Target, a TcmI family type II polyketide cyclase from Streptomyces triticagri: MPPRQPPGQRPGNRVVIVAKIKPGAEESVAGVFADSDATSLPKDIGVRERSLFALNDLYVHIVDFEHDARDAMKIAQQQSGFTDISRRLDPFITPYSPDWSSPADAMASRFYHWHVRD

Starting minibinder: SKELKEVKKLINEALKLIEEIGGKISDKGEKLWEEYTEFFPKEEVKFLEKVKKNPKEVLKKYKENPEELVKEFGPNRSMMMLRFIIKLAKAQ

The predicted pose of the binder on its target:
Amino acid sequence: MPPRQPPGQRPGNRVVIVAKIKPGAEESVAGVFADSDATSLPKDIGVRERSLFALNDLYVHIVDFEHDARDAMKIAQQQSGFTDISRRLDPFITPYSPDWSSPADAMASRFYHWHVRD
Amino acid sequence: SKELKEVKKLINEALKLIEEIGGKISDKGEKLWEEYTEFFPKEEVKFLEKVKKNPKEVLKKYKENPEELVKEFGPNRSMMMLRFIIKLAKAQ
Repeated sequence: MPPRQPPGQRPGNRVVIVAKIKPGAEESVAGVFADSDATSLPKDIGVRERSLFALNDLYVHIVDFEHDARDAMKIAQQQSGFTDISRRLDPFITPYSPDWSSPADAMASRFYHWHVRD
Repeated sequence: SKELKEVKKLINEALKLIEEIGGKISDKGEKLWEEYTEFFPKEEVKFLEKVKKNPKEVLKKYKENPEELVKEFGPNRSMMMLRFIIKLAKAQ
């Protein structure tokens, strides 16, 4: 497996976040995003699609952006709604790695990509 | 709580490292700062900027009352930010 994605490498239009979720918190976590996704926030950032997955205590959040994910994340960073999501998730979502020291540490590296040709 | 105990431990570790490097975070950590802060929400960046400017003063304040940090950001986000501060201090 390759190491985490080097700093500065473009992640494309998709971000994959991996963490742990407290048992039974799936509905609470979905509620956080449902509330946020009912506001203008996803449109303001350029979120096209969001999916949350759990397998036992493993949490996987896949978000697809209309445009470049890095640009979308810069916009998100300036939104108080993004801070609110992070705050509200804190009781339910814990780091995958005990040395979690930045949001980037939760972002999975894509090491293979294929798509059907038009 | 277990989480508050860990937050206090990380504050103490960060403060100890900051004092070992002369009480200030220099530009030696600027590359790490730029590479890693792009994904923090704005309010967390504001906190980290306060620590970067006045690390001893800010960390000593929260050493005396770590509950305020946990109340503002939650325990896991607080630990993440403190670990980032520790990483910055070690890069000095």

The site spans the target's helical stretch from Met73 to Asp90 and the segment from Ile93 to Met107. Binder residues 36 to 43 lie against target Met73, Gln77 and Pro103, while binder helices 5 and 6 meet target Arg87, Asp90 and Trp100.

Every structure and effect here is computed, and none comes from a binding measurement. Each trial mutates the reference, the best design so far, and is compared with it. Mutations are discarded unless the variant becomes the reference.

Problem: What does Met80Thr do in binder helix 6?

Solution: It is predicted to weaken binding greatly. The methionine lay across target Trp100, Ser101, Ser102 and Pro103, and with threonine no reliable pose emerges. A short, branched side chain probably cannot cover that surface.

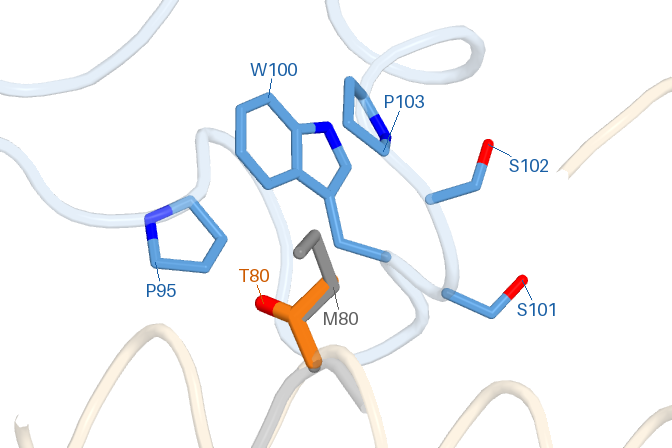
Met80Thr near target Trp100 to Pro103, with the old side chain gray, the new one orange and target residues blue. Dashes in these pictures mark polar contacts in a single prediction; the text goes by what most predictions agree on, which may be fewer bonds.

Problem: How does Phe40His/Met80Gln, in a binder loop and helix 6, compare?

Solution: The pair is predicted to impair binding severely. Both original side chains rested on target Ser102 and Pro103, and the variant cannot be placed with confidence. Greater polarity may suit this patch poorly, though neither mutation is isolated.

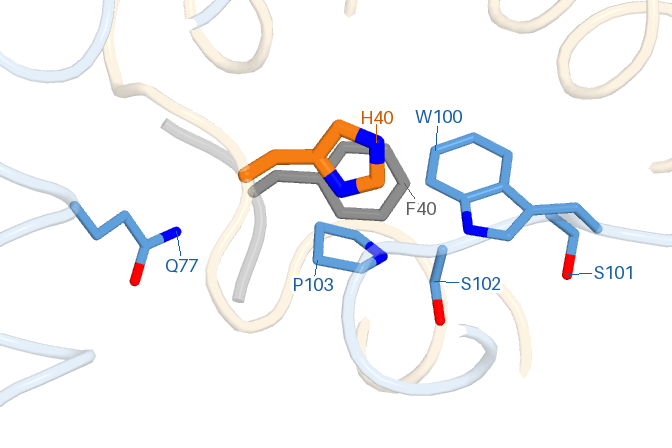
Phe40His near target Gln77, Ser102 and Pro103.

Problem: What follows from Phe40Leu/Glu43Met, in that loop and helix 3?

Solution: Binding is predicted to weaken. Binder Phe40 sat against target Ser102 and Pro103 and hydrogen-bonded to Gln77 through its backbone, while binder Glu43 touched target Thr83. The new pose is uncertain, and either mutation could be responsible.

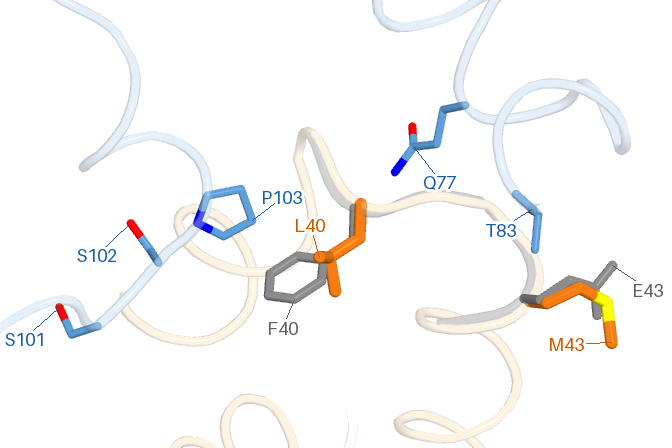
Phe40Leu/Glu43Met near target Gln77, Thr83 and Pro103.

Problem: What is the effect of Ala89Val in binder helix 6?

Solution: It is predicted to strengthen binding, and the variant becomes the reference. Neither residue makes lasting contact with the target. Elsewhere, binder Lys87 settles against target Ser101, while hydrogen bonds to target Gln77 from binder Glu38 and to target Pro98 from binder Arg83 disappear. These shifts do not explain the gain, which might reflect packing within the binder.

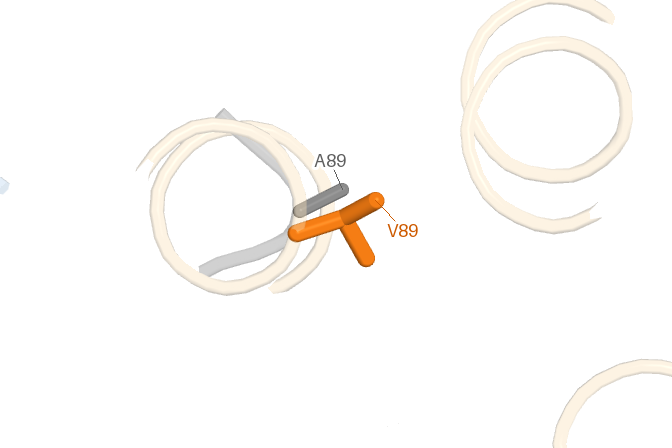
Ala89Val, with no target residue close enough to draw.

Problem: How does the binder respond to Met80Phe?

Solution: The mutation is predicted to be very harmful to binding. The fit against target Trp100 to Pro103 gives way to an unreliable pose. Phenylalanine is also hydrophobic, so methionine's flexible, unbranched shape seems to matter.

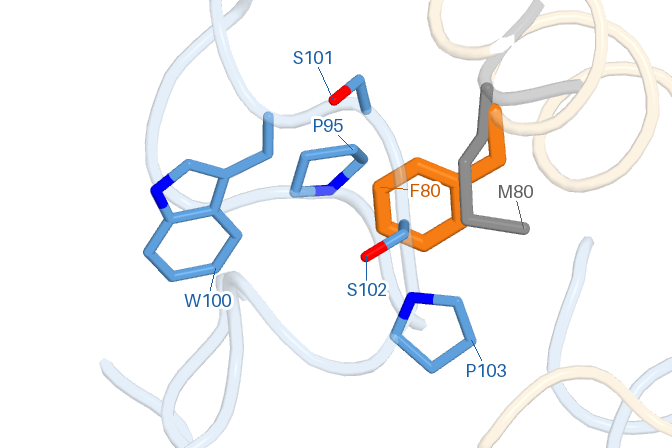
Met80Phe near target Pro95 and Trp100 to Pro103.

Problem: What does Asn76Asp/Met80Pro do in binder helix 6?

Solution: It is predicted to impair binding. Binder Asn76 hydrogen-bonded to target Asp90 and touched Thr94, whereas aspartate holds no stable contact, perhaps because like charges repel. Binder Pro80 reaches target Trp100 and Ser101 but no longer Ser102 or Pro103. The pose shifts, bringing binder Tyr36 to target Asp105 and breaking the backbone bonds from binder Thr37 and Phe40 to target Gln77.

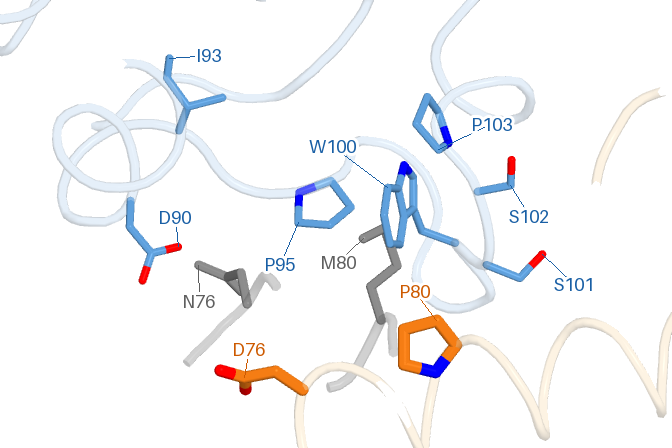
Asn76Asp/Met80Pro near target Asp90, Trp100 and Pro103.

Problem: What happens with Gly74Ala/Pro75Ser, where a binder loop enters helix 6?

Solution: Binding is predicted to improve, and both mutations pass into the reference. The old residues only grazed target Asp90. Now alanine rests against it, serine hydrogen-bonds to it through backbone and side chain, and binder Asn76 adds a side-chain bond. Unlike proline, serine has a backbone NH and a hydroxyl, both plausible partners for a carboxylate.

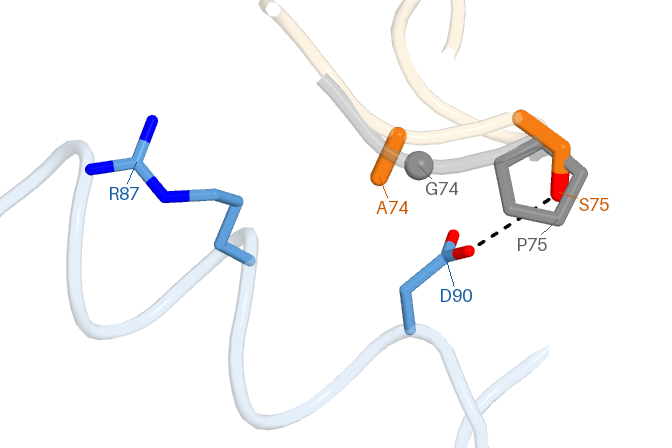
Gly74Ala/Pro75Ser beside target Arg87 and Asp90.

Problem: How does Phe39Leu in binder helix 2 fare?

Solution: It is predicted to weaken binding sharply. The ring lay against target Met73, Pro103, Ala104 and Met107, and leucine yields no dependable pose. This nonpolar patch probably needs a broader, flatter side chain.

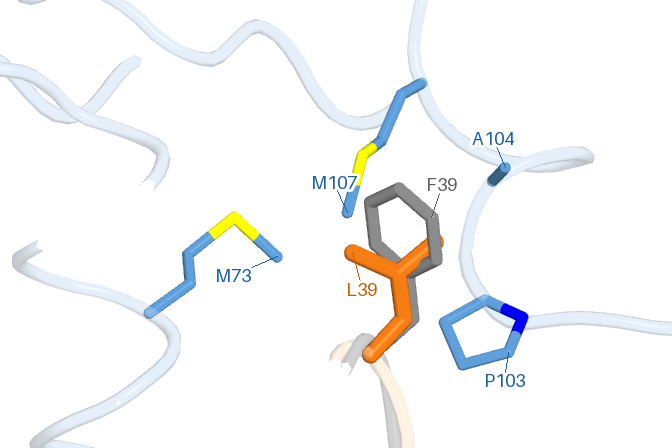
Phe39Leu among target Met73, Pro103, Ala104 and Met107.

Problem: What comes of Ala74Gly/Ser75Ala at the approach to binder helix 6?

Solution: The pair is predicted to be harmful to binding. Glycine hardly reaches target Asp90, and alanine keeps the backbone bond to it but lacks serine's hydroxyl. Binder Asn76 also loses its side-chain bond there. A backbone NH at position 75 apparently does not supply the whole benefit.

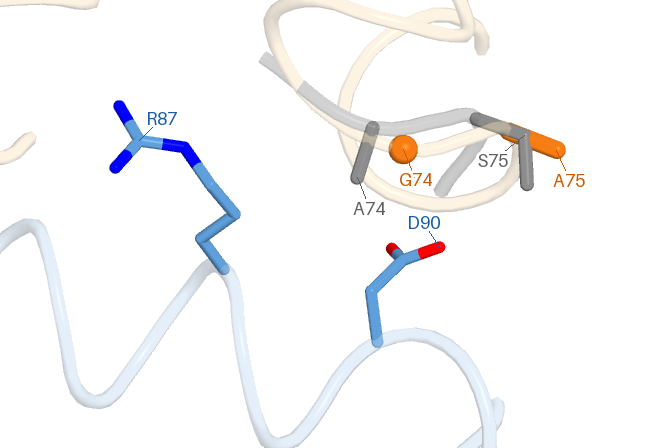
Ala74Gly/Ser75Ala beside target Arg87 and Asp90.

Problem: What does Lys52Arg do in binder helix 3?

Solution: It is predicted to impair binding greatly. The lysine had no persistent contact with the target and arginine keeps its charge, yet the pose becomes uncertain. The contacts offer no explanation.

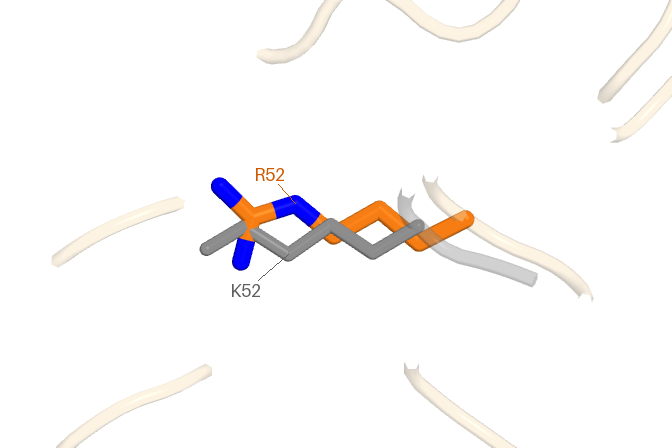
Lys52Arg, with no target residue within drawing range.

Problem: What is the result of Arg77His in binder helix 6?

Solution: Much weaker binding is predicted. The arginine lay along target Ser86 and Trp100, and histidine leaves the binder without a convincing placement. Arginine's reach and flat, charged tip may suit the tryptophan ring better.

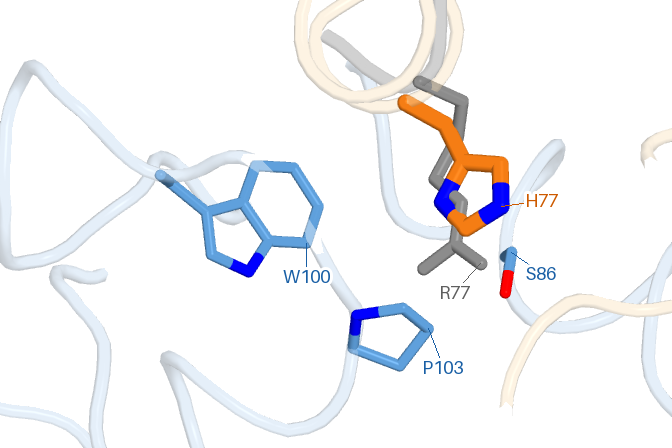
Arg77His near target Ser86, Trp100 and Pro103.

Problem: How does Lys42Gln/Glu72Leu, in binder helices 3 and 5, compare?

Solution: Together they are predicted to be very harmful to binding. Glutamine keeps the lysine's backbone bond to target Gln77 but loses its packing and hydrogen bond with Gln78. Leucine loses the bond that the glutamate's backbone made to target Arg87, and binder Arg77 leaves target Trp100. The contributions of the two mutations cannot be separated.

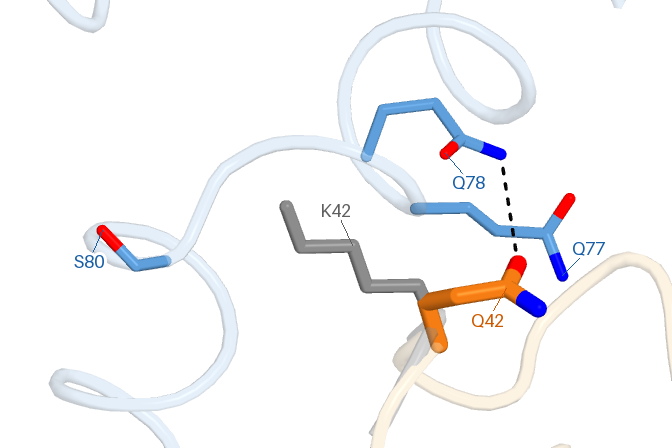
Lys42Gln near target Gln77, Gln78 and Ser80.

Problem: What follows from Phe84Val in binder helix 6?

Solution: Binding is predicted to weaken substantially. Valine sits against target Ser101, which phenylalanine only brushed, but binder Tyr36 and Phe39 lose target Ala104, and binder Thr37 loses its bond to target Gln77. The large ring may brace the binder's own structure.

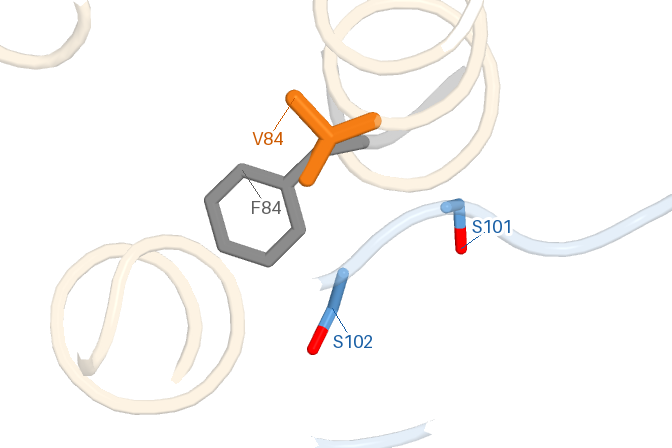
Phe84Val near target Ser101 and Ser102.

Problem: What does Lys16Ser/Phe39Tyr do in binder helices 1 and 2?

Solution: It is predicted to strengthen binding, giving a new reference. Position 16 has no sustained target contact before or after. Tyrosine keeps the ring on target Met73, Pro103, Ala104 and Met107, with no new hydrogen bond evident. Binder Lys42 gains contact with target Ser80, while binder Asn76 packs less against target Asp90. The source of the gain is unclear, so neither mutation can take the credit alone.

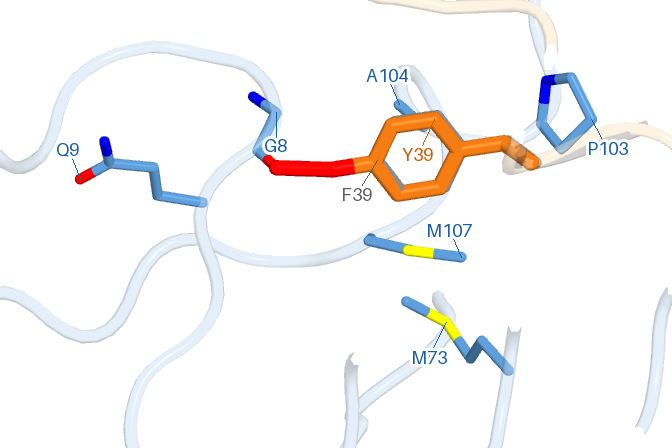
Phe39Tyr among target Met73, Pro103, Ala104 and Met107.

Problem: What is the effect of Glu43Lys in binder helix 3?

Solution: The mutation is predicted to impair binding severely. Glutamate skimmed target Gln79 to Gly81 and Thr83, and lysine skims only Thr83. Binder Lys42 lets go of target Gln78, and binder Thr37 loses its bond to target Gln77. Reversing the charge may unsettle these neighboring contacts.

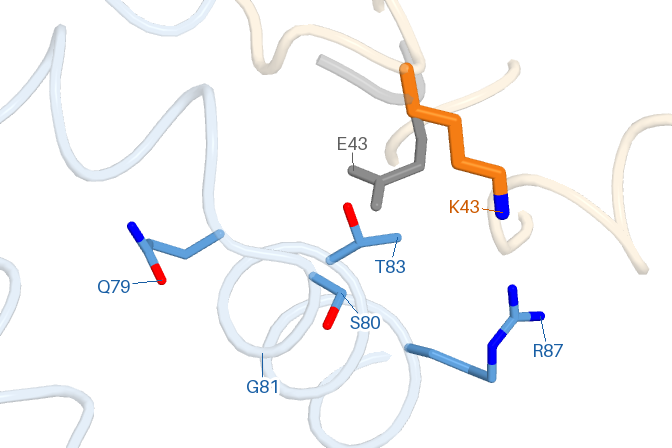
Glu43Lys near target Gln79, Ser80, Gly81, Thr83 and Arg87.

Problem: How does Lys71Arg in binder helix 5 fare?

Solution: It is predicted to weaken binding. Both residues hydrogen-bond to target Arg87 through the backbone, and binder Asn76 even regains its packing on target Asp90. The contacts do not account for the loss.

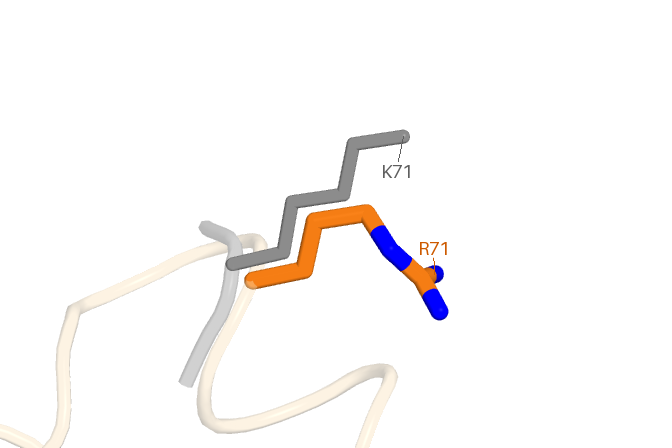
Lys71Arg, with no target residue near enough to show.

Problem: What happens with Tyr39Trp/Phe84Asp, in binder helices 2 and 6?

Solution: A large loss of binding is predicted, with no trustworthy pose. Tryptophan may be too bulky for tyrosine's place between target Met73 and Met107, while aspartate puts a charge where a ring sat at the edge of target Ser101. Either could be the cause.

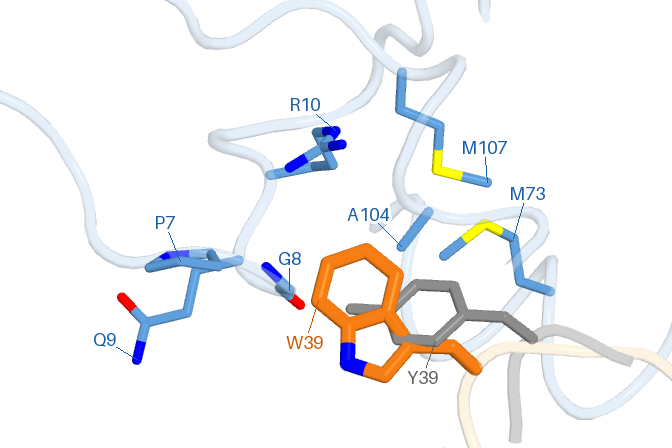
Tyr39Trp laid onto the earlier design's pose, near target Met73, Ala104 and Met107.

Problem: What does Phe40Leu do on its own in the binder loop?

Solution: It is predicted to be very harmful to binding. The phenylalanine covered target Ser102 and Pro103, with its backbone bonded to Gln77, and leucine again leaves the pose unresolved. Since the histidine variant also fared poorly, a large nonpolar ring appears to suit this spot.

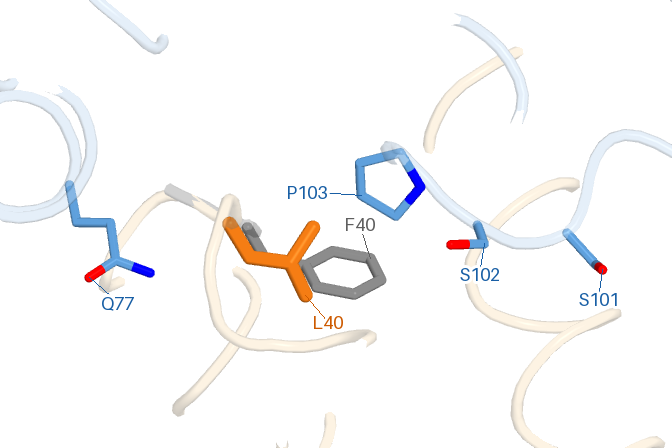
Phe40Leu near target Gln77, Ser101, Ser102 and Pro103.

Problem: What comes of Ala74Arg/Ser75Lys at the approach to binder helix 6?

Solution: The pair is predicted to weaken binding greatly. Arginine forms a salt bridge with target Asp90, hydrogen-bonds to Ser86 and touches Arg87, but lysine loses serine's bonds to Asp90. Farther off, binder Tyr36, Pro41 and Lys42 lose interactions with target Ala104, Phe82 and Gln78, respectively. The salt bridge apparently cannot offset these losses.

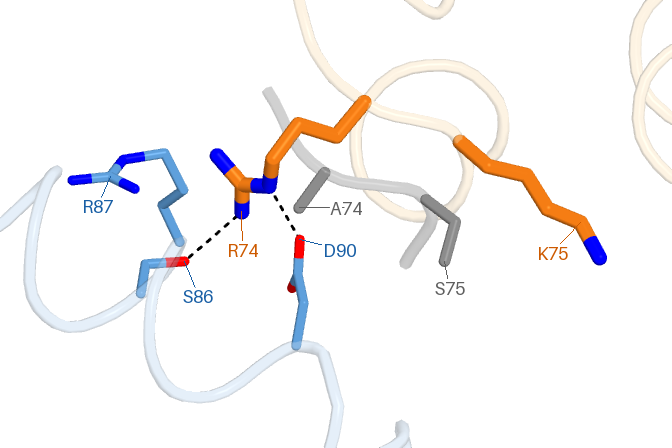
Ala74Arg/Ser75Lys near target Ser86, Arg87 and Asp90.

The best design carries Lys16Ser/Phe39Tyr/Gly74Ala/Pro75Ser/Ala89Val. It is predicted to bind far better than the starting design, with a confidently modelled interface.

Final sequence: SKELKEVKKLINEALSLIEEIGGKISDKGEKLWEEYTEYFPKEEVKFLEKVKKNPKEVLKKYKENPEELVKEFASNRSMMMLRFIIKLVKAQ

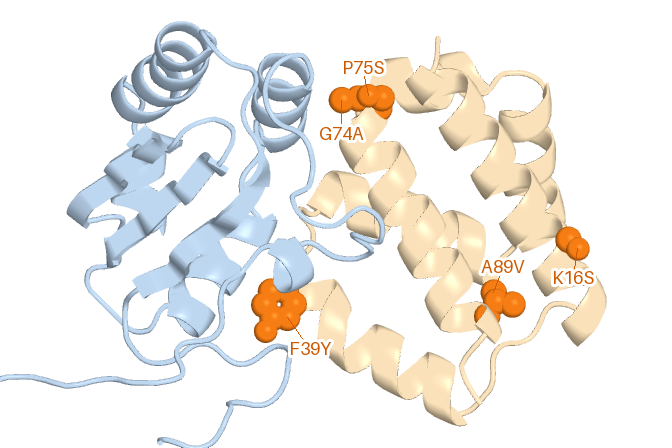
The final complex, with the target pale blue, the binder pale orange and side chains that differ from the start as orange spheres.

The predictions favor a binder that covers the surface around target Pro103 with closely fitted side chains: tyrosine or phenylalanine at binder position 39, phenylalanine at 40 and methionine at 80, with arginine at 77 against target Trp100. At target Asp90, they favor a compact Ala74, Ser75 and Asn76 stretch on the binder that supplies neutral hydrogen-bond donors. Binder Thr37, Phe40 and Lys42 hold target Gln77 through their backbones, and binder Lys71 and Glu72 do the same for target Arg87.

The predictions disfavor leucine in place of the rings at binder positions 39 and 40, a branched or aromatic residue at 80, histidine at 77, lysine at 43 and long basic side chains together at 74 and 75. They also favor keeping binder Lys52, Lys71 and Phe84, where replacements are predicted to weaken binding even though these side chains have little direct hold on the target.